# Editing a minibinder against a DsrE family protein

Target, a DsrE family protein: MTEKYAIVSLTDPSDHPRIYHTFLYLYDLKENGVDAELFLDGASAKIIDELEKNPNDIIIPLYDKAVRDGLIKQACGFCANAFKVKDKILETKIQMTAEDGHIELVSSLKMGIEL

Starting binder: LYIIIIDNKYMTIFDADKDETLAVIDSKGNVYYADDDDGRVRVLRDKDGRLVVRIIDDNGKVISLPLPN

The two are predicted to dock like this:
Amino acid sequence: MTEKYAIVSLTDPSDHPRIYHTFLYLYDLKENGVDAELFLDGASAKIIDELEKNPNDIIIPLYDKAVRDGLIKQACGFCANAFKVKDKILETKIQMTAEDGHIELVSSLKMGIEL
Amino acid sequence: LYIIIIDNKYMTIFDADKDETLAVIDSKGNVYYADDDDGRVRVLRDKDGRLVVRIIDDNGKVISLPLPN
Repeated sequence: MTEKYAIVSLTDPSDHPRIYHTFLYLYDLKENGVDAELFLDGASAKIIDELEKNPNDIIIPLYDKAVRDGLIKQACGFCANAFKVKDKILETKIQMTAEDGHIELVSSLKMGIEL
Repeated sequence: LYIIIIDNKYMTIFDADKDETLAVIDSKGNVYYADDDDGRVRVLRDKDGRLVVRIIDDNGKVISLPLPN
């Protein structure tokens, strides 16, 4: 039995090094036997657009693997709609919250903290 | 349950079971908050001089996360 961790990314994906480290954290935790899942909130909902604009980005193999492994648990549906990336995320296996609400991470994990 | 929140400026480490913010740390390693009497979260330098956030979870696992940039 392992401790569960949630990584909530709010980083604008134009900050490529910071996004890259976020995916490194996800896999470092998993490799150390920690049950870790990633949530794409705020500007991070735009990650799919950013990777389309930068098709040689070193983040792409990590992102694709995380999607395949089911480690990206949710994207914020409100944010995805606001940033006009909802249809693109719907073409993936990434789940989204409802359009009228942000990711309610703590309430979905135990506690109701609104961002 | 530990929640690691990463925005453009801060990494925040939160223990959701205890309703406690353990640390708020910027990308330069400045600690704006740490409830650290038990050493559960610390900012350290590794052997290469890089800033690392060390977390000791409830199972005693040691997790080290290099600060971005």

All structures and changes in binding described here were computed, not measured.

## Leucine 1 to tyrosine, tyrosine 2 to tryptophan

Binder Leu1 lay against target Lys4, Tyr5 and Leu109, while binder Tyr2 touched Tyr5 and paired its backbone with target Lys4 and Ala6. One would expect this candidate to bind about as tightly as the parent sequence, which was kept. Both replacements preserved the backbone hydrogen bonds, probably explaining the tolerance.

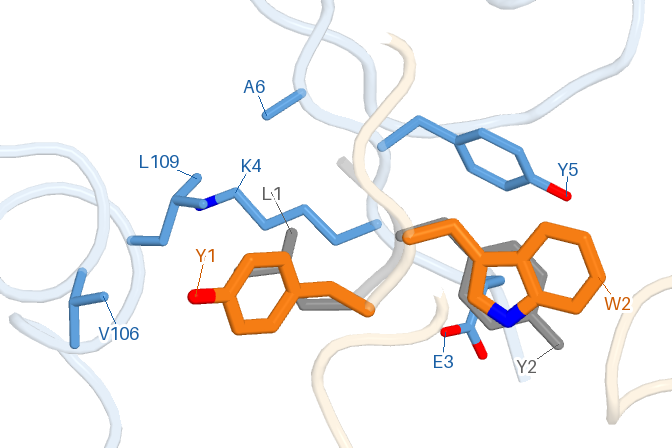
Leucine 1 to tyrosine and tyrosine 2 to tryptophan, with old side chains gray, new ones orange, and target residues including Lys4, Tyr5 and Leu109 blue. Dashes in these pictures mark polar contacts in a single prediction; the text counts only contacts that most of the models share.

## Aspartate 17 to tyrosine, isoleucine 63 to phenylalanine

Binder Asp17, in a loop, sat near the like-charged target Glu3, and binder Ile63, in strand 7, touched target Leu29 and Val34. The prediction was impaired binding. Tyr17 reached target Ile113 and Phe63 added target Asn32, but binder Ile5 lost target Val8. These contacts did not clearly explain the decline.

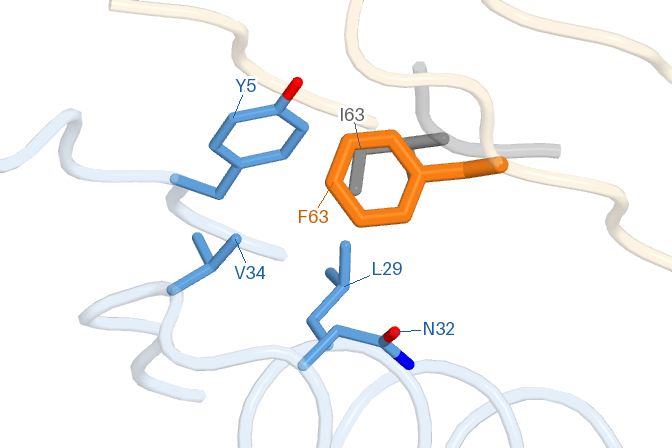
Isoleucine 63 to phenylalanine, with target Leu29, Asn32 and Val34.

## Aspartate 57 to glutamate, proline 68 to phenylalanine

Binder Asp57, in strand 6, only grazed target Glu3 and Tyr5, while binder Pro68, in the tail, rested on target His21. This candidate was predicted to bind more strongly and became the parent sequence.

Glu57 packed against target Glu3 and Tyr5 and hydrogen-bonded to Tyr5. Phe68 covered the target's helical His21, Leu24 and Tyr25, with a backbone hydrogen bond to Tyr25. Glutamate's extra reach and the ring's broad nonpolar surface may both have helped.

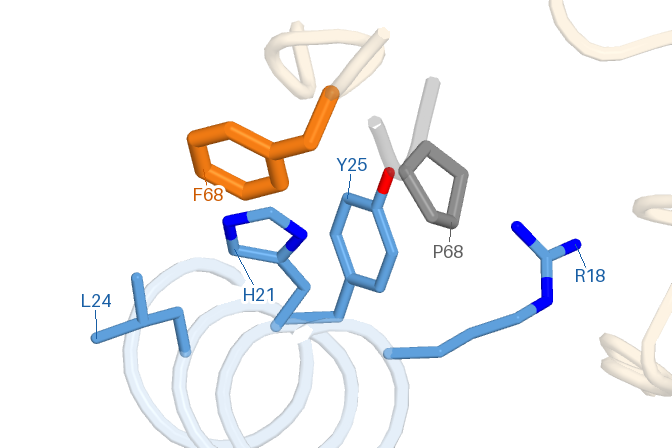
Proline 68 to phenylalanine, with target His21, Leu24 and Tyr25.

## Isoleucine 6 to phenylalanine, leucine 65 to isoleucine

Binder Ile6, in strand 1, nestled among target Ile7, Arg18, Thr22 and Tyr25, and binder Leu65, in strand 7, met target Tyr25 and Leu29. One would expect far weaker binding than with the parent sequence. Ile65 kept both partners, but Phe6 lost Arg18, Thr22 and a backbone hydrogen bond to target Thr11. The ring probably fitted poorly, though neither edit was tested alone.

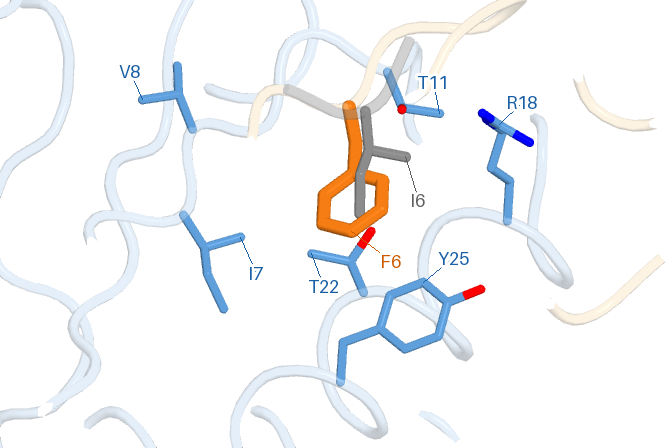
Isoleucine 6 to phenylalanine, with target Ile7, Arg18, Thr22 and Tyr25.

## Leucine 44 to valine, glutamate 57 to aspartate

Binder Leu44, in strand 5, had no lasting target contact, whereas binder Glu57 engaged target Glu3 and Tyr5. Modelling gave impaired binding. Val44 also stayed off the interface, and Asp57 lost both packing and hydrogen bonding with Tyr5, suggesting that aspartate was one methylene too short.

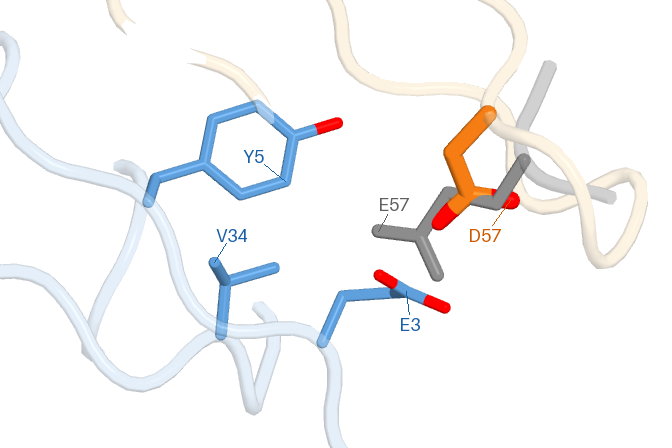
Glutamate 57 to aspartate, with target Glu3 and Tyr5.

## Isoleucine 4 to alanine, lysine 9 to arginine

Binder Ile4 touched target Tyr5 and paired its backbone with target Ala6 and Val8, while binder Lys9 brushed target Arg18. This candidate was computed to bind far more weakly than the parent sequence. Arg9 remained peripheral, and Ala4 kept the pairing but lost Tyr5. The strand apparently needed side-chain packing as well as hydrogen bonds.

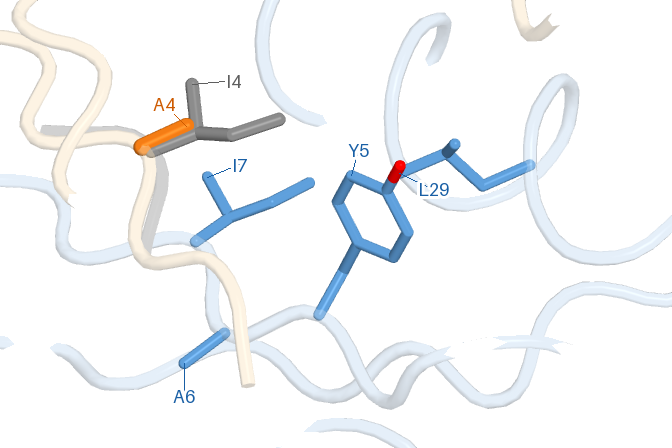
Isoleucine 4 to alanine, with target Tyr5, Ala6 and Ile7.

## Asparagine 8 to glutamine, tyrosine 10 to glutamine

Binder Asn8, in a loop, touched target Thr11 and hydrogen-bonded to the backbone of target Asp12. Binder Tyr10 bonded through its own backbone to target Arg18. One would expect essentially unchanged binding, and the parent sequence stayed. Gln8 kept Thr11 without the Asp12 bond, which therefore seemed dispensable, and Gln10 retained the backbone bond.

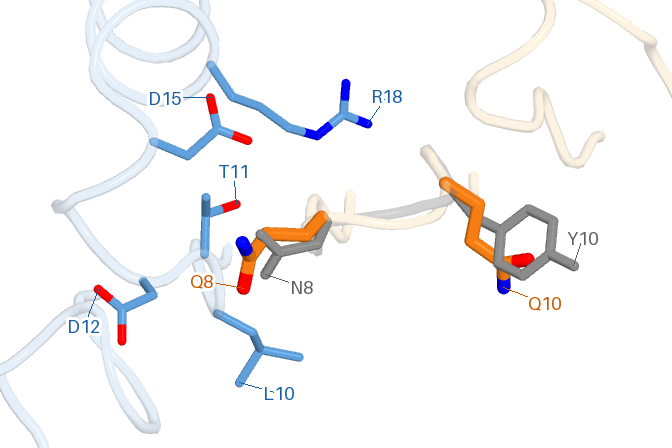
Asparagine 8 and tyrosine 10 to glutamine, with target Thr11, Asp12 and Arg18.

## Isoleucine 55 to arginine, isoleucine 63 to alanine

Binder Ile55, in strand 6, skimmed target Tyr5, and binder Ile63 now leaned on target Asn32. The model indicated severely impaired binding. Arg55 hardly reached Tyr5, Ala63 only grazed target Leu29, and binder Glu57 lost its Tyr5 hydrogen bond. Lost nonpolar bulk, the added charge or both may have loosened this patch.

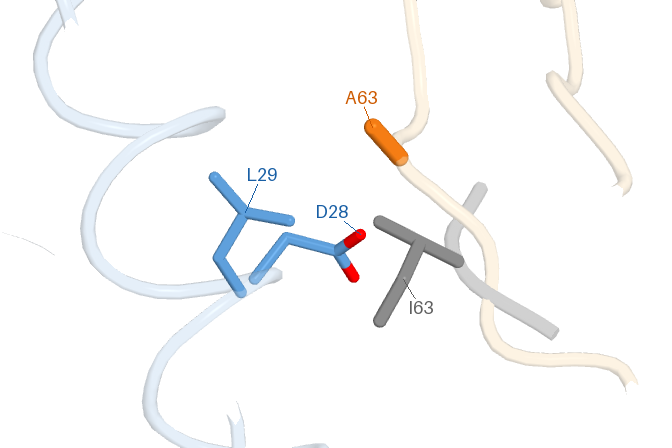
Isoleucine 63 to alanine, with target Asp28 and Leu29 and the old binder overlaid on the new pose.

## Glutamate 57 to lysine, leucine 65 to arginine

Binder Glu57 contacted target Glu3 and Tyr5, and binder Leu65 lay against target Tyr25 and Leu29. This candidate was predicted to bind much more weakly than the parent sequence. No reliable binding geometry emerged, so the new contacts were unknown. Placing arginine's charge against a nonpolar patch was one plausible cause.

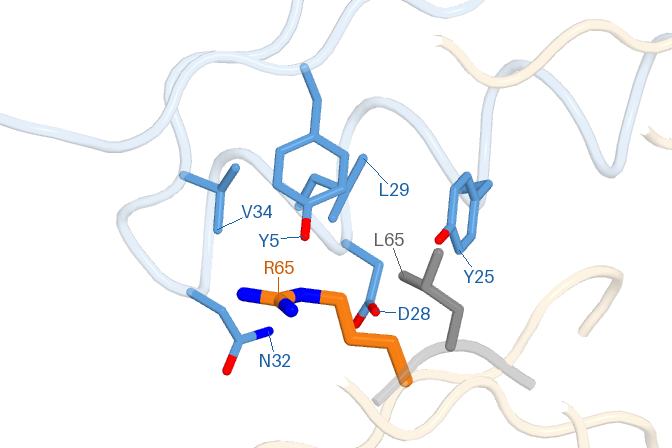
Leucine 65 to arginine, with target Tyr25, Asp28 and Leu29.

## Isoleucine 6 to leucine, glutamate 57 to arginine

Binder Ile6 touched target Ile7, Arg18, Thr22 and Tyr25, while binder Glu57 hydrogen-bonded to target Tyr5. One would expect this candidate to bind more weakly than the parent sequence. Leu6 lost Arg18. Arg57 gave up Tyr5 but gained a salt bridge to target Glu3 and a hydrogen bond to the backbone of target Asn32. Complementary charge apparently could not offset the losses.

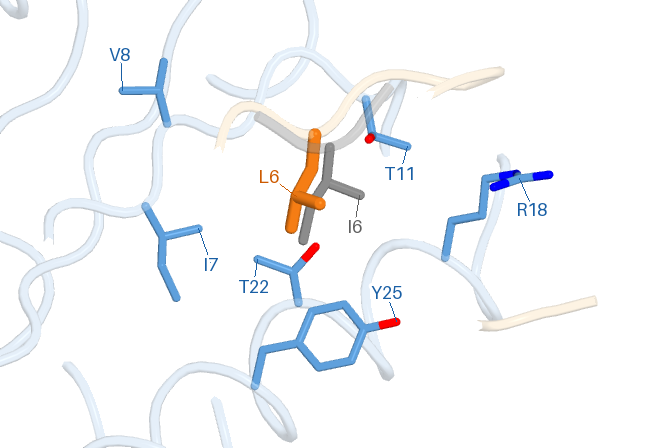
Isoleucine 6 to leucine, with target Ile7, Arg18, Thr22 and Tyr25.

## Asparagine 8 to glycine, glutamate 57 to aspartate

Binder Asn8 contacted target Thr11 and Asp12, and binder Glu57 contacted target Glu3 and Tyr5. The computed result was impaired binding. Gly8 made only a backbone hydrogen bond to Thr11, while Asp57 again missed Tyr5 and sat near Glu3's negative charge. The shorter acid was a likely contributor, perhaps alongside glycine's flexibility.

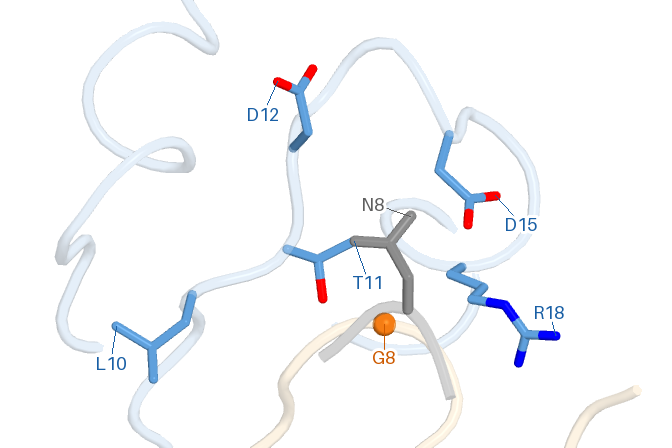
Asparagine 8 to glycine, with target Thr11 and Asp12.

## Isoleucine 55 to lysine, glutamate 57 to alanine

Binder Ile55 scarcely met target Tyr5, which binder Glu57 both touched and hydrogen-bonded. This candidate was modelled as binding far more weakly than the parent sequence. Lys55 reached Tyr5 and formed a salt bridge with target Glu3, but Ala57 made almost no contact. Again, a bridge to Glu3 seemed a poor substitute for glutamate's interactions.

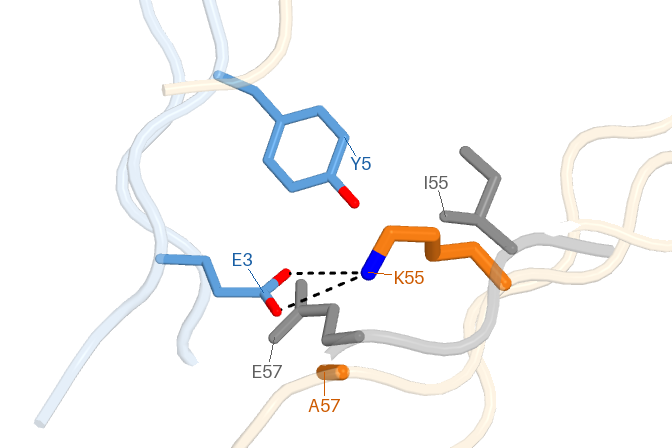
Isoleucine 55 to lysine and glutamate 57 to alanine, with target Glu3 and Tyr5 and the old binder overlaid on the new pose.

## Aspartate 17 to leucine, valine 62 to phenylalanine

Binder Asp17 sat close to target Glu3, and binder Val62, in strand 7, brushed target Asn32. One would expect much weaker binding than with the parent sequence. The candidate could not be placed on the target with confidence, so contacts offered no explanation.

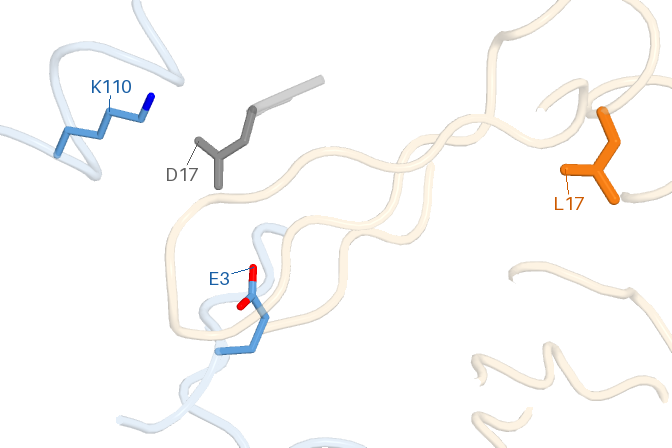
Aspartate 17 to leucine, with target Glu3 and Lys110 and the candidate overlaid on the earlier pose.

## Tyrosine 2 to phenylalanine, isoleucine 55 to phenylalanine

Binder Tyr2 lay against target Glu3 and Tyr5, while binder Ile55 made only glancing contact with Tyr5. The prediction was improved binding, and both edits entered the parent sequence.

Phe2 preserved tyrosine's contacts and backbone pairing, and Phe55 now packed against Tyr5. Elsewhere, binder Ile63 gained target Val34 and binder Leu67 gained target Tyr25. Fuller aromatic packing around Tyr5 was a plausible reason, although the two edits were never separated.

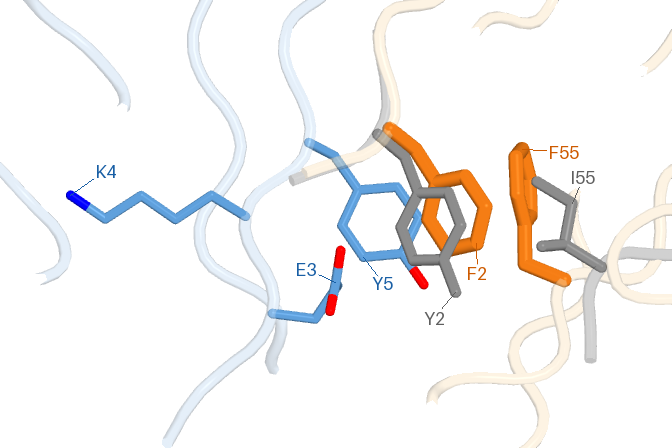
Tyrosine 2 and isoleucine 55 to phenylalanine, with target Glu3, Lys4 and Tyr5.

## Phenylalanine 2 to methionine, asparagine 8 to leucine

Binder Phe2 touched target Glu3 and Tyr5, and binder Asn8 engaged target Thr11 and Asp12. This candidate was predicted to bind far more weakly than the new parent sequence. Met2 still met Tyr5, but Leu8 hardly contacted the target, and binder Ile6 lost its backbone pairing with Thr11. Both ends of the binder's first strand may have been unsettled.

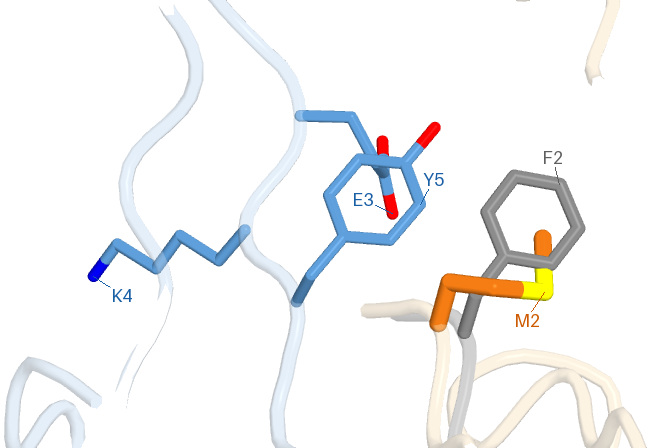
Phenylalanine 2 to methionine, with target Glu3, Lys4 and Tyr5.

## Leucine 1 to glutamine, leucine 67 to valine

Binder Leu1 rested on target Lys4 and Leu109, and binder Leu67 on target Tyr25. One would expect about equally tight binding, and the parent sequence was retained. Gln1 lost Leu109 but kept Lys4 and its backbone bond to target Glu3, while Val67 largely withdrew from Tyr25. These nonpolar contacts near the binder's ends probably contributed little.

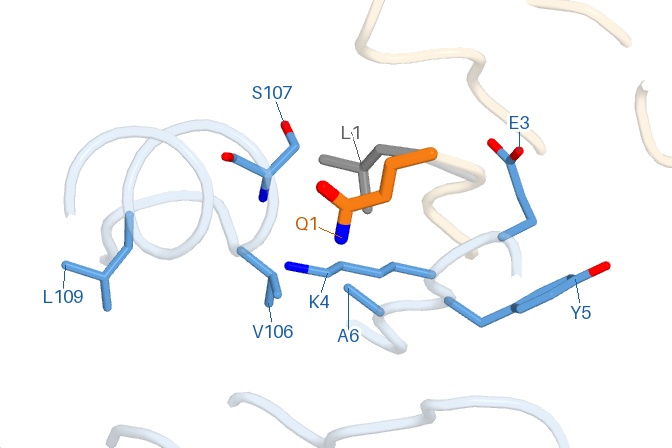
Leucine 1 to glutamine, with target Glu3, Lys4 and Leu109.

## Phenylalanine 2 to proline, phenylalanine 55 to tyrosine

Both binder rings touched target Tyr5, and Phe2 also paired with target Lys4 and Ala6. Modelling showed severely impaired binding. Both replacements kept Tyr5, but Pro2 lost the Lys4 pairing. Proline has no amide hydrogen to donate, making it the likelier cause, though Tyr55 could not be cleared.

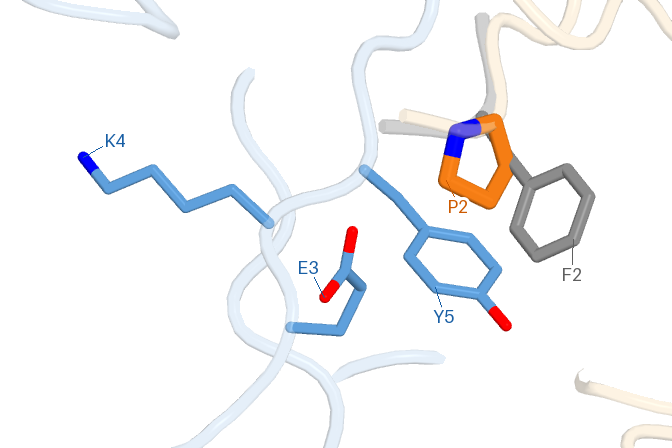
Phenylalanine 2 to proline, with target Glu3, Lys4 and Tyr5.

## Isoleucine 4 to valine, serine 64 to alanine

Binder Ile4 now packed against target Ile7, while binder Ser64, in strand 7, skimmed target Asn32. This candidate was computed to bind much more weakly than the parent sequence. Ala64 only grazed target Asp28. Val4 kept its backbone pairing, but both it and binder Ile6 lost Ile7. As with alanine, reduced bulk at position 4 probably hurt.

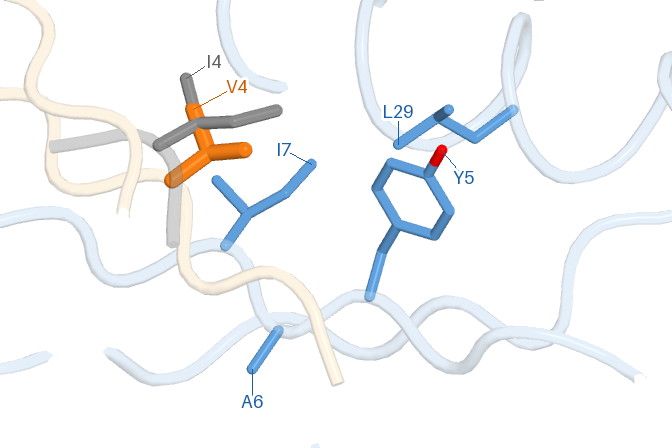
Isoleucine 4 to valine, with target Tyr5, Ala6 and Ile7.

## What the target wants from a binder

The best design overall: LFIIIIDNKYMTIFDADKDETLAVIDSKGNVYYADDDDGRVRVLRDKDGRLVVRFIEDNGKVISLPLFN

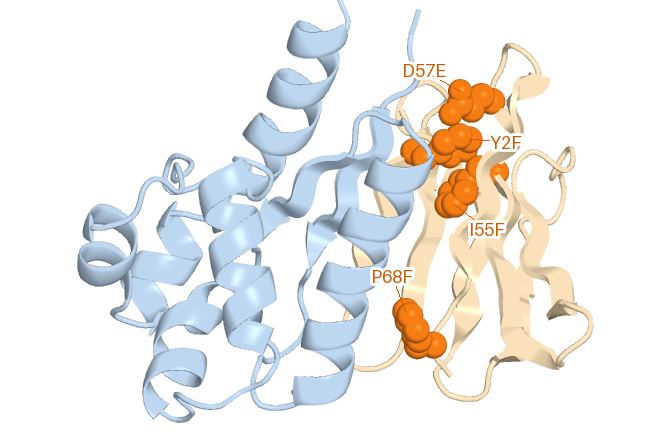
The final complex, with the target pale blue, the binder pale orange and side chains that differ from the start as orange spheres.

This design carried tyrosine 2, isoleucine 55 and proline 68 each to phenylalanine, plus aspartate 57 to glutamate. It was predicted to bind far better than the start, with a confidently modelled interface.

The predictions favored a binder strand paired with the target's backbone through positions 2, 4 and 6, with an aromatic ring at 2 and isoleucine at 4 and 6. Around target Tyr5, they favored binder Phe55 for packing and Glu57 for its reach and hydrogen bond. Along the target's helix, they favored nonpolar binder Ile63, Leu65 and Phe68. Binder positions 1, 10 and 67 were more forgiving, and position 8 accepted either asparagine or glutamine.

Because edits came in pairs, individual blame remained an inference. Still, the predictions argued against proline in the pairing strand, smaller side chains at binder position 4, reshaping position 6, adding charge at 55 or 65, and trading Glu57 for a salt bridge to target Glu3.